Substitutions in a minibinder against a MEDS domain

The starting design is a 63-residue minibinder that lays its first strand between two strands of its target, a MEDS domain-containing protein from Caenispirillum.

Target sequence: MDAIGRIMAGVLANGGSTDYFACETELDLIHDHLVQRGIPRELLAEPHFQFRDARSTYAPGGRFDPAAMLSTLRRAYADMHGKVSGTVFFTGEMDWSLDPGLPGVDDLVSYERQVNAVVTDSPFSAICQYDARLFDGELLFQILKAHPLMLVRNQIVPNPYYEPPSEAEARACCDGHAHGHA

Starting design: SDDLILFFFTGFDIAPEELLDAVDEAEDEEEALEIIREYAEENGYEEEVEFPEERPVIFFKKQ

Predicted complex (target, then binder):
């Protein structure tokens, strides 16, 4: 909570919004942490702060569909962009993807790669949280390659193995445009 | 604990070494924070987050 709590507090203090997708973390824990960091209680409510169940957000109806989740993020950004003056920030605990019976979790790496393309058209900031004790190292390496940066032990490390989305991947997640770096 | 959680970032930038060197040369924390804020403003970033250890700084990309 310490690292993610710093980021959430910074976002809220600067007039942004935070949407937290939780698997195991309780709302009271997050609120207590933000109060300890000096965030006034009026910022712990909509539109500034939202707390959602990760499983039902990522896999509504019991299936993980990356395109549906990316659409959810785009809609949430569009709704929030007009309500706050600062950054729209999303962060999710990814433990929901460890359910062995959940259809669609094989597309998790593809999803993570496409989030990096979506921020071109919907410029939100996001952090995906992976418990290294629970996730397989091969999977974590594929997730790492989908992101330019990660935080480990309060150190931000650049990823020399980062693979930007292909044009096909960017087109699949972005409406009518290739990856926005051109 | 957070030591075992990996955080993967999308839509952020990290402070270059030259900025962190300037921050380390600051007289006090107030000057250090102003140096960071001036850098963020000059480069069009919206927010910054400073971590306590070794002063790592990330910036939210501008919208």
């Amino acid at each position: 909570m310490d690292a993610i709590g710093r980021i959430m507090a910074g976002v809220l203090a600067n007039g942004g919004s935070t949407d937290y997708f939780a698997c195991e973390t309780e709302l009271d824990l997050i609120h207590d942490h933000l109060v300890q960091r000096g965030i006034p209680r009026e910022l712990l409510a909509e539109p500034h702060f939202q707390f959602r169940d990760a499983r039902s957000t990522y896999a509504p109806g019991g299936r993980f569909d990356p395109a549906a989740m990316l659409s959810t993020l785009r809609r949430a950004y569009a709704d929030m962009h007009g309500k706050v003056s600062g950054t729209v920030f999303f962060t999710g605990e990814m433990d929901w993807s460890l359910d062995p019976g959940l259809p669609g979790v094989d597309d998790l790496v593809s999803y993570e790669r496409q989030v990096n393309a979506v921020v071109t058209d919907s410029p939100f900031s996001a952090i995906c949280q992976y418990d290294a004790r629970l996730f397989d190292g091969e999977l974590l390496f594929q997730i790492l390659k989908a992101h330019p940066l990660m935080l480990v032990r309060n150190q931000i490390v650049p990823n020399p193995y980062y693979e930007p989305p292909s044009e096909a991947e960017a087109r699949a997640c972005c409406d009518g445009h290739a990856h926005g770096h051109a | 604990s957070d030591d075992l959680i990996l955080f993967f970032f999308t839509g952020f930038d990290i402070a270059p070494e030259e900025l962190l060197d300037a921050v380390d040369e600051a007289e006090d924390e107030e000057e250090a924070l102003e140096i960071i804020r001036e850098y963020a403003e000059e480069n069009g970033y919206e927010e910054e987050v400073e971590f306590p250890e070794e002063r790592p700084v990330i910036f939210f990309k501008k919208q």

Backbone hydrogen bonds tie binder residues Leu4 to Thr10 to target Ala126 to Ala132 on one side and Leu149 to Leu151 on the other. The binder's Phe7, Phe8 and Phe9 fill largely hydrophobic sites, while its later strands cover the target's first helix and reach Thr87. Every structure and change in binding described here is a computational prediction, with nothing measured.

The first variant, F51L/F60T/Q63G, scores below the start. Binder Phe51 and Phe60 originally flank target Ile7, and binder Gln63 hydrogen-bonds to the backbone of target Gly86. Smaller side chains probably cover this surface less well, but the variant cannot be placed reliably.

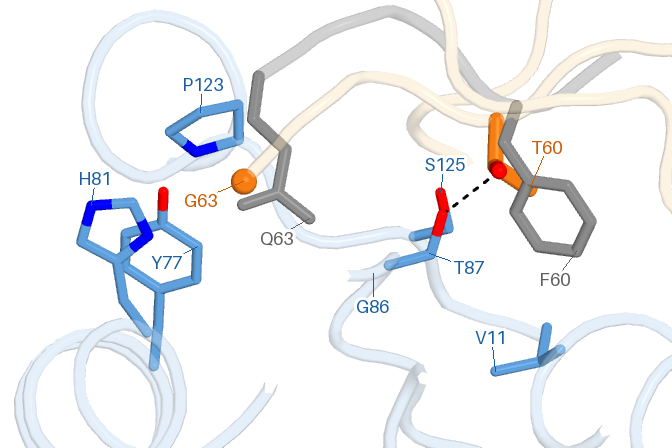
F60T and Q63G near target Val11, Gly86 and Thr87, with old side chains gray, new ones orange and target residues blue. In every panel, a dashed line is a polar contact in that particular model; the text counts only contacts that most of the models share.

L6I/P56Q comes out ahead in the prediction and becomes the current lead. Binder Ile6 keeps the backbone bond to target Tyr130 but loses Leu140, and Gln56 touches target Ile156 as proline did. Binder Ile14 gains contact with target Pro158. These small differences do not clearly explain the gain.

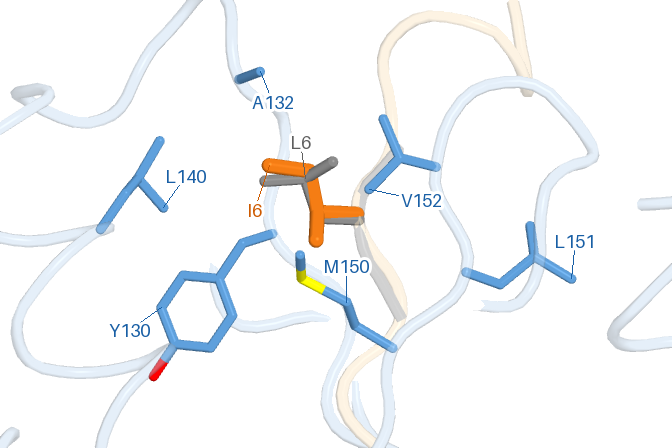
L6I beside target Tyr130, Ala132, Leu140 and Val152.

D3E/F12Y is far inferior by the score. Binder position 3 loses a glancing contact with target Arg153, and Tyr12 keeps target Phe89 and Ser125 but loses Ile127. Contacts with the target's first helix also thin out. The added hydroxyl may suit this greasy site poorly, though its effect is not isolated.

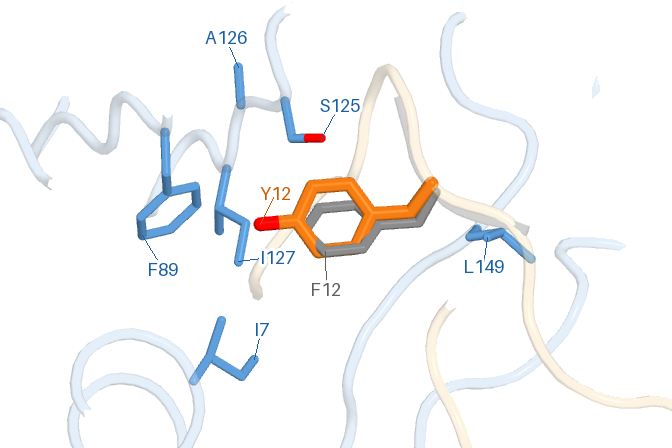
F12Y beside target Phe89, Ser125 and Ile127.

L4W/F7N/F9K scores far below the current lead and yields no trustworthy placement. Binder Leu4 had rested against target Arg133, while Phe7 and Phe9 shared target Ile127 and Leu151. Burying an amide and a charge there would probably be costly.

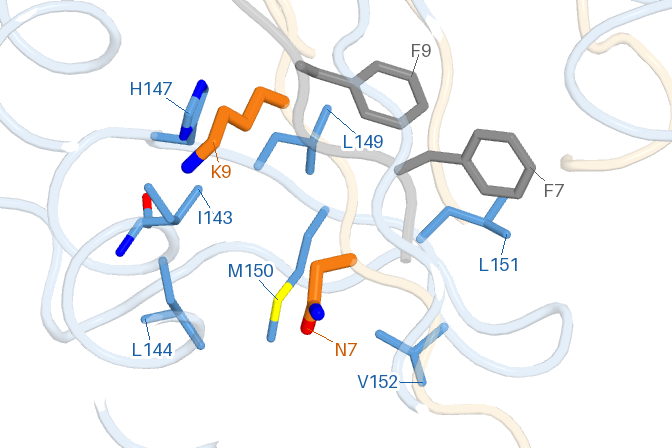
F7N and F9K laid onto the earlier pose, near target Leu149, Met150 and Leu151.

With T10H, the score is about level, so threonine stays. Both binder residues make a backbone bond to target Ala126. Histidine gives up target Val119 and hydrogen-bonds to Glu112, Asn116 and His147. The new bonds may only repay the cost of taking polar groups out of water.

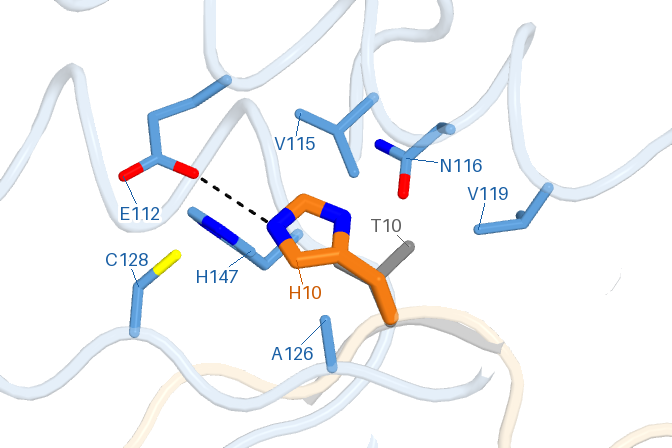
T10H among target Glu112, Asn116 and His147.

I5L/F9Y comes out behind, and the binder shifts. Its residue 5 leaves target Gln129 and Asp131 to take over the backbone bond to Tyr130. Binder residue 9 leaves the hydrophobic site around target Ile127 and hydrogen-bonds to Glu112 and His147. The strand appears to slip by one residue, perhaps to give the hydroxyl polar partners.

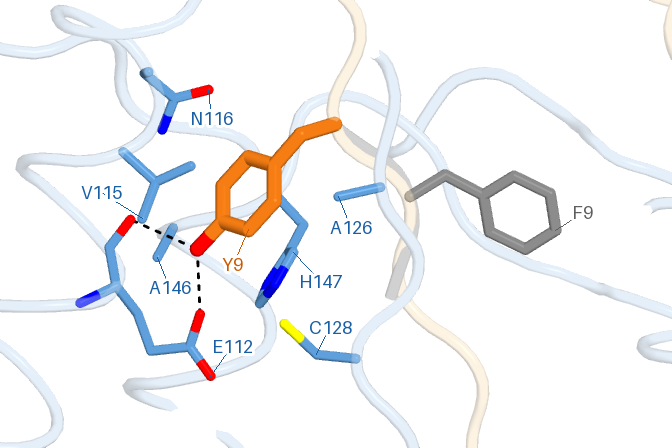
F9Y with target Glu112, Val115 and His147.

I5F/F12G falls far behind in the prediction, with no dependable bound structure. Binder Ile5 had lain against target Gln129 and Asp131, and Phe12 against target Phe89, Ser125 and Ile127. Glycine removes that ring and loosens the strand, a plausible cause, although extra bulk at position 5 could contribute.

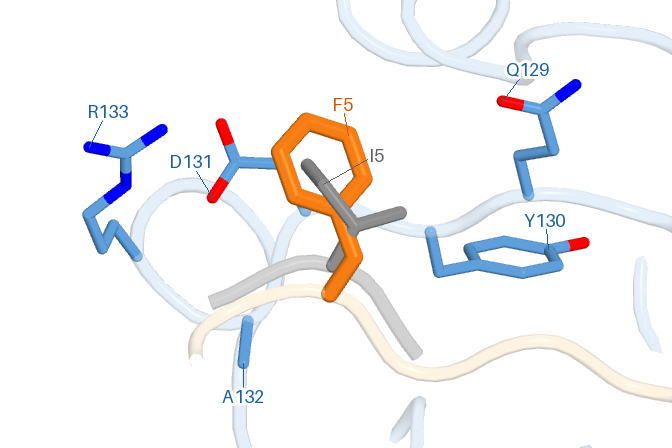
I5F beside target Gln129 and Asp131.

F51W scores about the same as the current lead and is not kept. Tryptophan retains the contacts with target Ala3, Arg6, Ile7 and Ile156, adding Leu151 and a hydrogen bond to Asn154. Meanwhile, binder Glu47 loses its bond to the backbone of target Thr87. A larger ring seems to fit without net benefit.

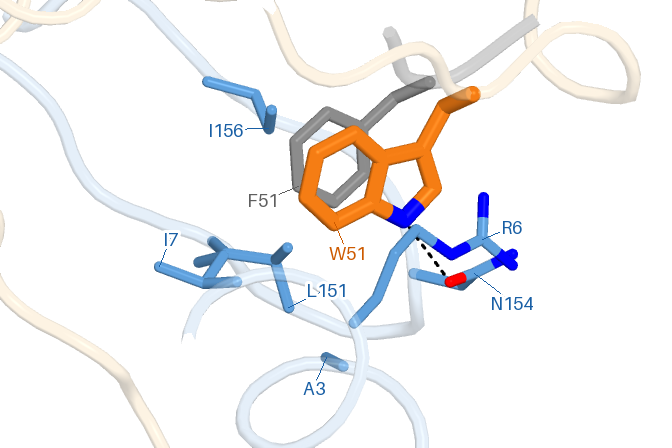
F51W among target Arg6, Ile7, Asn154 and Ile156.

I5V also leaves the score essentially unchanged, and isoleucine stays. Valine touches the same target residues, Gln129 and Asp131, suggesting that isoleucine's extra carbon does little against this polar surface.

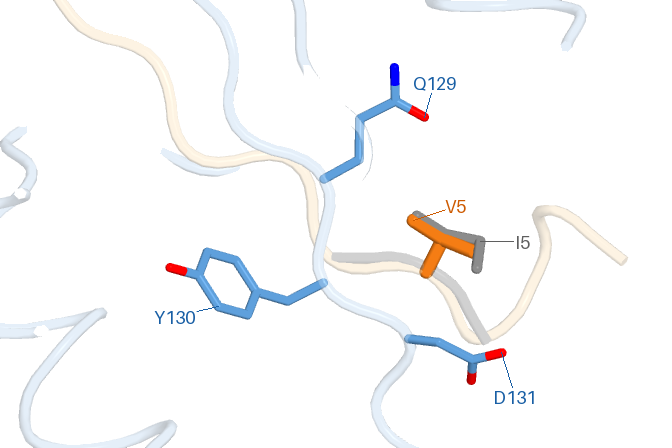
I5V next to target Gln129, Tyr130 and Asp131.

By the score, F8Y/P52L/Q56L is far inferior, and its position on the target is uncertain. Binder Phe8 had nestled among target Tyr130, Ile143, Leu144, His147 and Met150, where a hydroxyl may be hard to accommodate. Binder Pro52 only grazed target Arg6, and Gln56 touched target Ile156, but either substitution could share the blame.

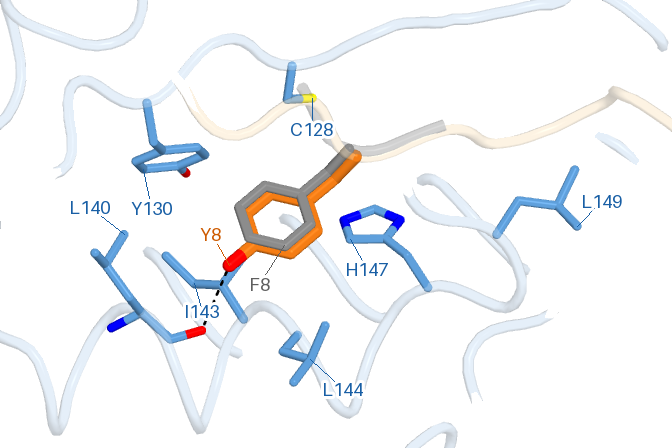
F8Y among target Tyr130, Ile143, Leu144 and His147.

F9H/G11D/I58Y scores far below the current lead, without a reliable pose. Binder Phe9 and Ile58 had both touched target Ile7, and the Gly11 backbone had bonded to target Ser125. All three substitutions add polarity, and aspartate may also crowd a spot where glycine needed little room.

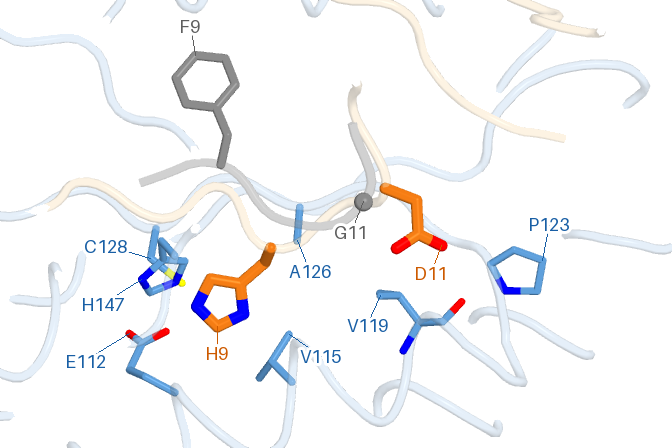
F9H and G11D laid onto the earlier pose, near target Glu112, Val119 and Ala126.

I5L/I6L/F7L is superior by the score and becomes the current lead. Binder Leu5 keeps target Gln129 but drops Asp131. The restored Leu6 trades target Val152 for packing against Tyr130 and Leu140, and binder Leu7 preserves phenylalanine's contacts with target Ile4, Ile127, Gln129 and Leu151. Elsewhere, binder Phe12 gains target Ala126, and binder Glu54 and Gln56 reach target Gln155. Position 7 evidently can do without a ring, although no single leucine can be credited.

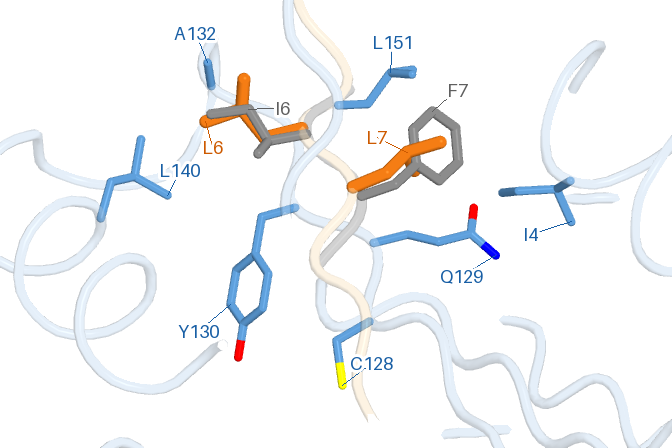
I6L and F7L with target Ile4, Tyr130, Leu140 and Leu151.

F9Y/T10N/Q56P comes out far behind and has no convincing placement. Binder Phe9 had filled the site around target Ile127, Thr10 had bonded to target Asn116, and Gln56 to the backbone of target Ile156. Proline cannot donate a hydrogen bond, and tyrosine again brings a hydroxyl to a hydrophobic position, but the effects cannot be separated.

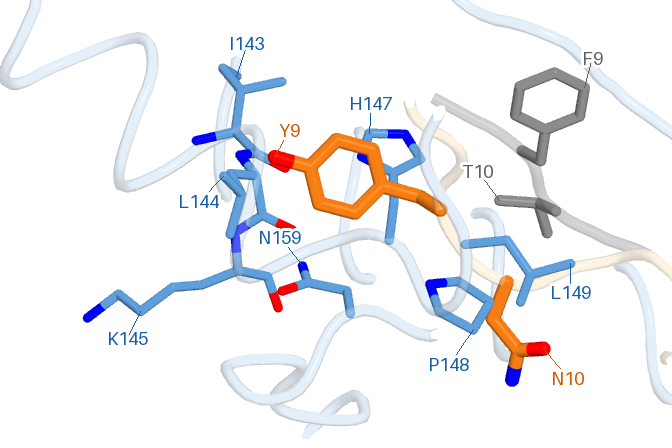
F9Y and T10N laid onto the earlier pose, near target His147, Pro148 and Leu149.

T10P scores above the current lead and is carried forward. Threonine had hydrogen-bonded to target Asn116 and the Ala126 backbone, whereas proline simply rests against Asn116 and Pro148. Binder Asp3 takes over from Leu4 in pairing with target Ala132 and forms a salt bridge to Arg133. Proline has no backbone NH, so it may favor a shifted strand pairing by ending the old one.

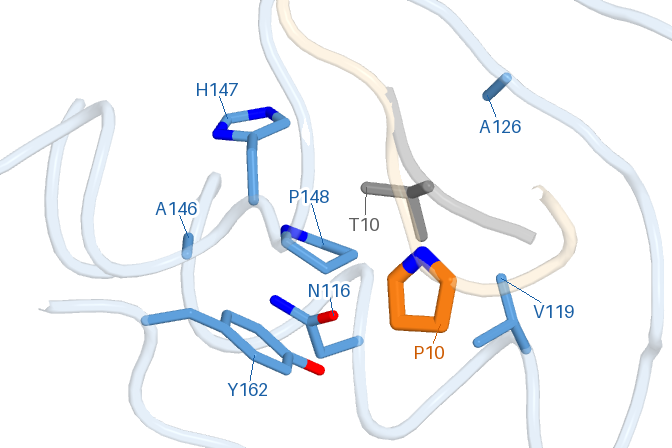
T10P beside target Asn116, Ala126 and Pro148.

E46L is far inferior by the score, and the complex is no longer predicted with confidence. Binder Glu46 had hydrogen-bonded to target Thr87, which a leucine side chain cannot do. Losing that bond or the charge is a likely cause.

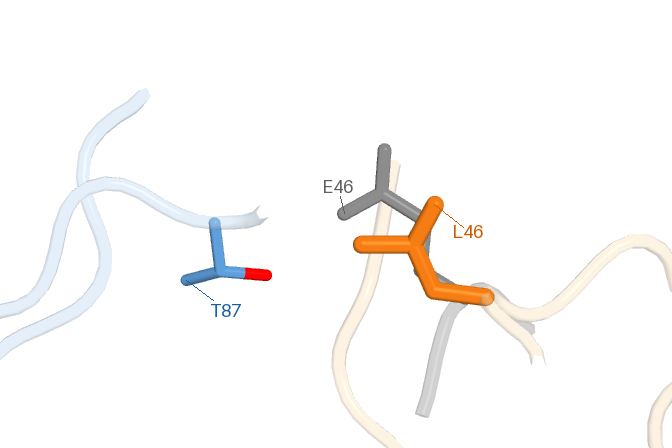
E46L laid onto the earlier pose, beside target Thr87.

The best design overall carries I5L/F7L/T10P/P56Q and scores far above the start, with a confidently predicted interface.

Final design: SDDLLLLFFPGFDIAPEELLDAVDEAEDEEEALEIIREYAEENGYEEEVEFPEERQVIFFKKQ

Its first strand sits one residue along from where it began. Binder Leu5 now pairs with target Tyr130, Leu6 with target Leu151, and Leu7 with target Cys128. Binder Phe8 occupies the former Phe9 site, while Phe9 pairs with target Ala126 and lies against Val115 and His147. A similar slip accompanies the unsuccessful I5L/F9Y, so the shift alone does not seem sufficient.

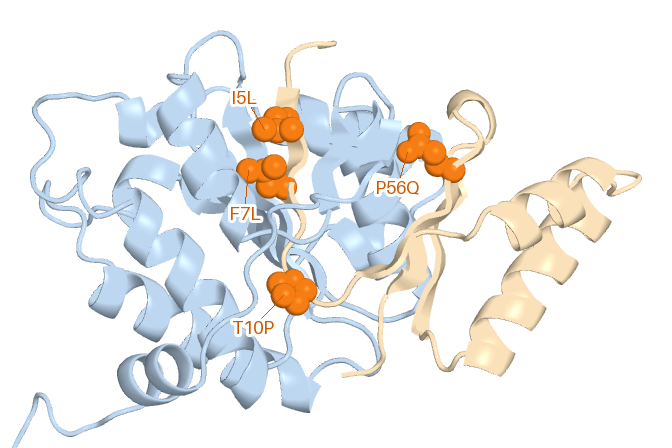
The final complex, with the target pale blue, the binder pale orange and side chains that differ from the start as orange spheres.

For this target, the predictions favor a strand that makes backbone bonds along both edges, with leucines at binder positions 5 to 7, phenylalanines at 8 and 9, and proline just after. Around it, they favor hydrophobic cover: binder Phe12 on target Ile127, Ile14 on target Leu149, a large ring at position 51 and Ile58 on target Ile7, and Phe60 on target Val11. Polar side chains suit the rim, with binder Asp3 at target Arg133, Gln56 at the backbone of target Ile156, and especially Glu46 at target Thr87.

The predictions disfavor leucine at binder position 46. Variants that put polar groups at positions 7 to 9 or 12, or shrink the rings at 12, 51 and 60, also fall behind, although that evidence comes from combined substitutions. Extra hydrogen bonds, as at positions 10 and 51, do not necessarily improve predicted binding.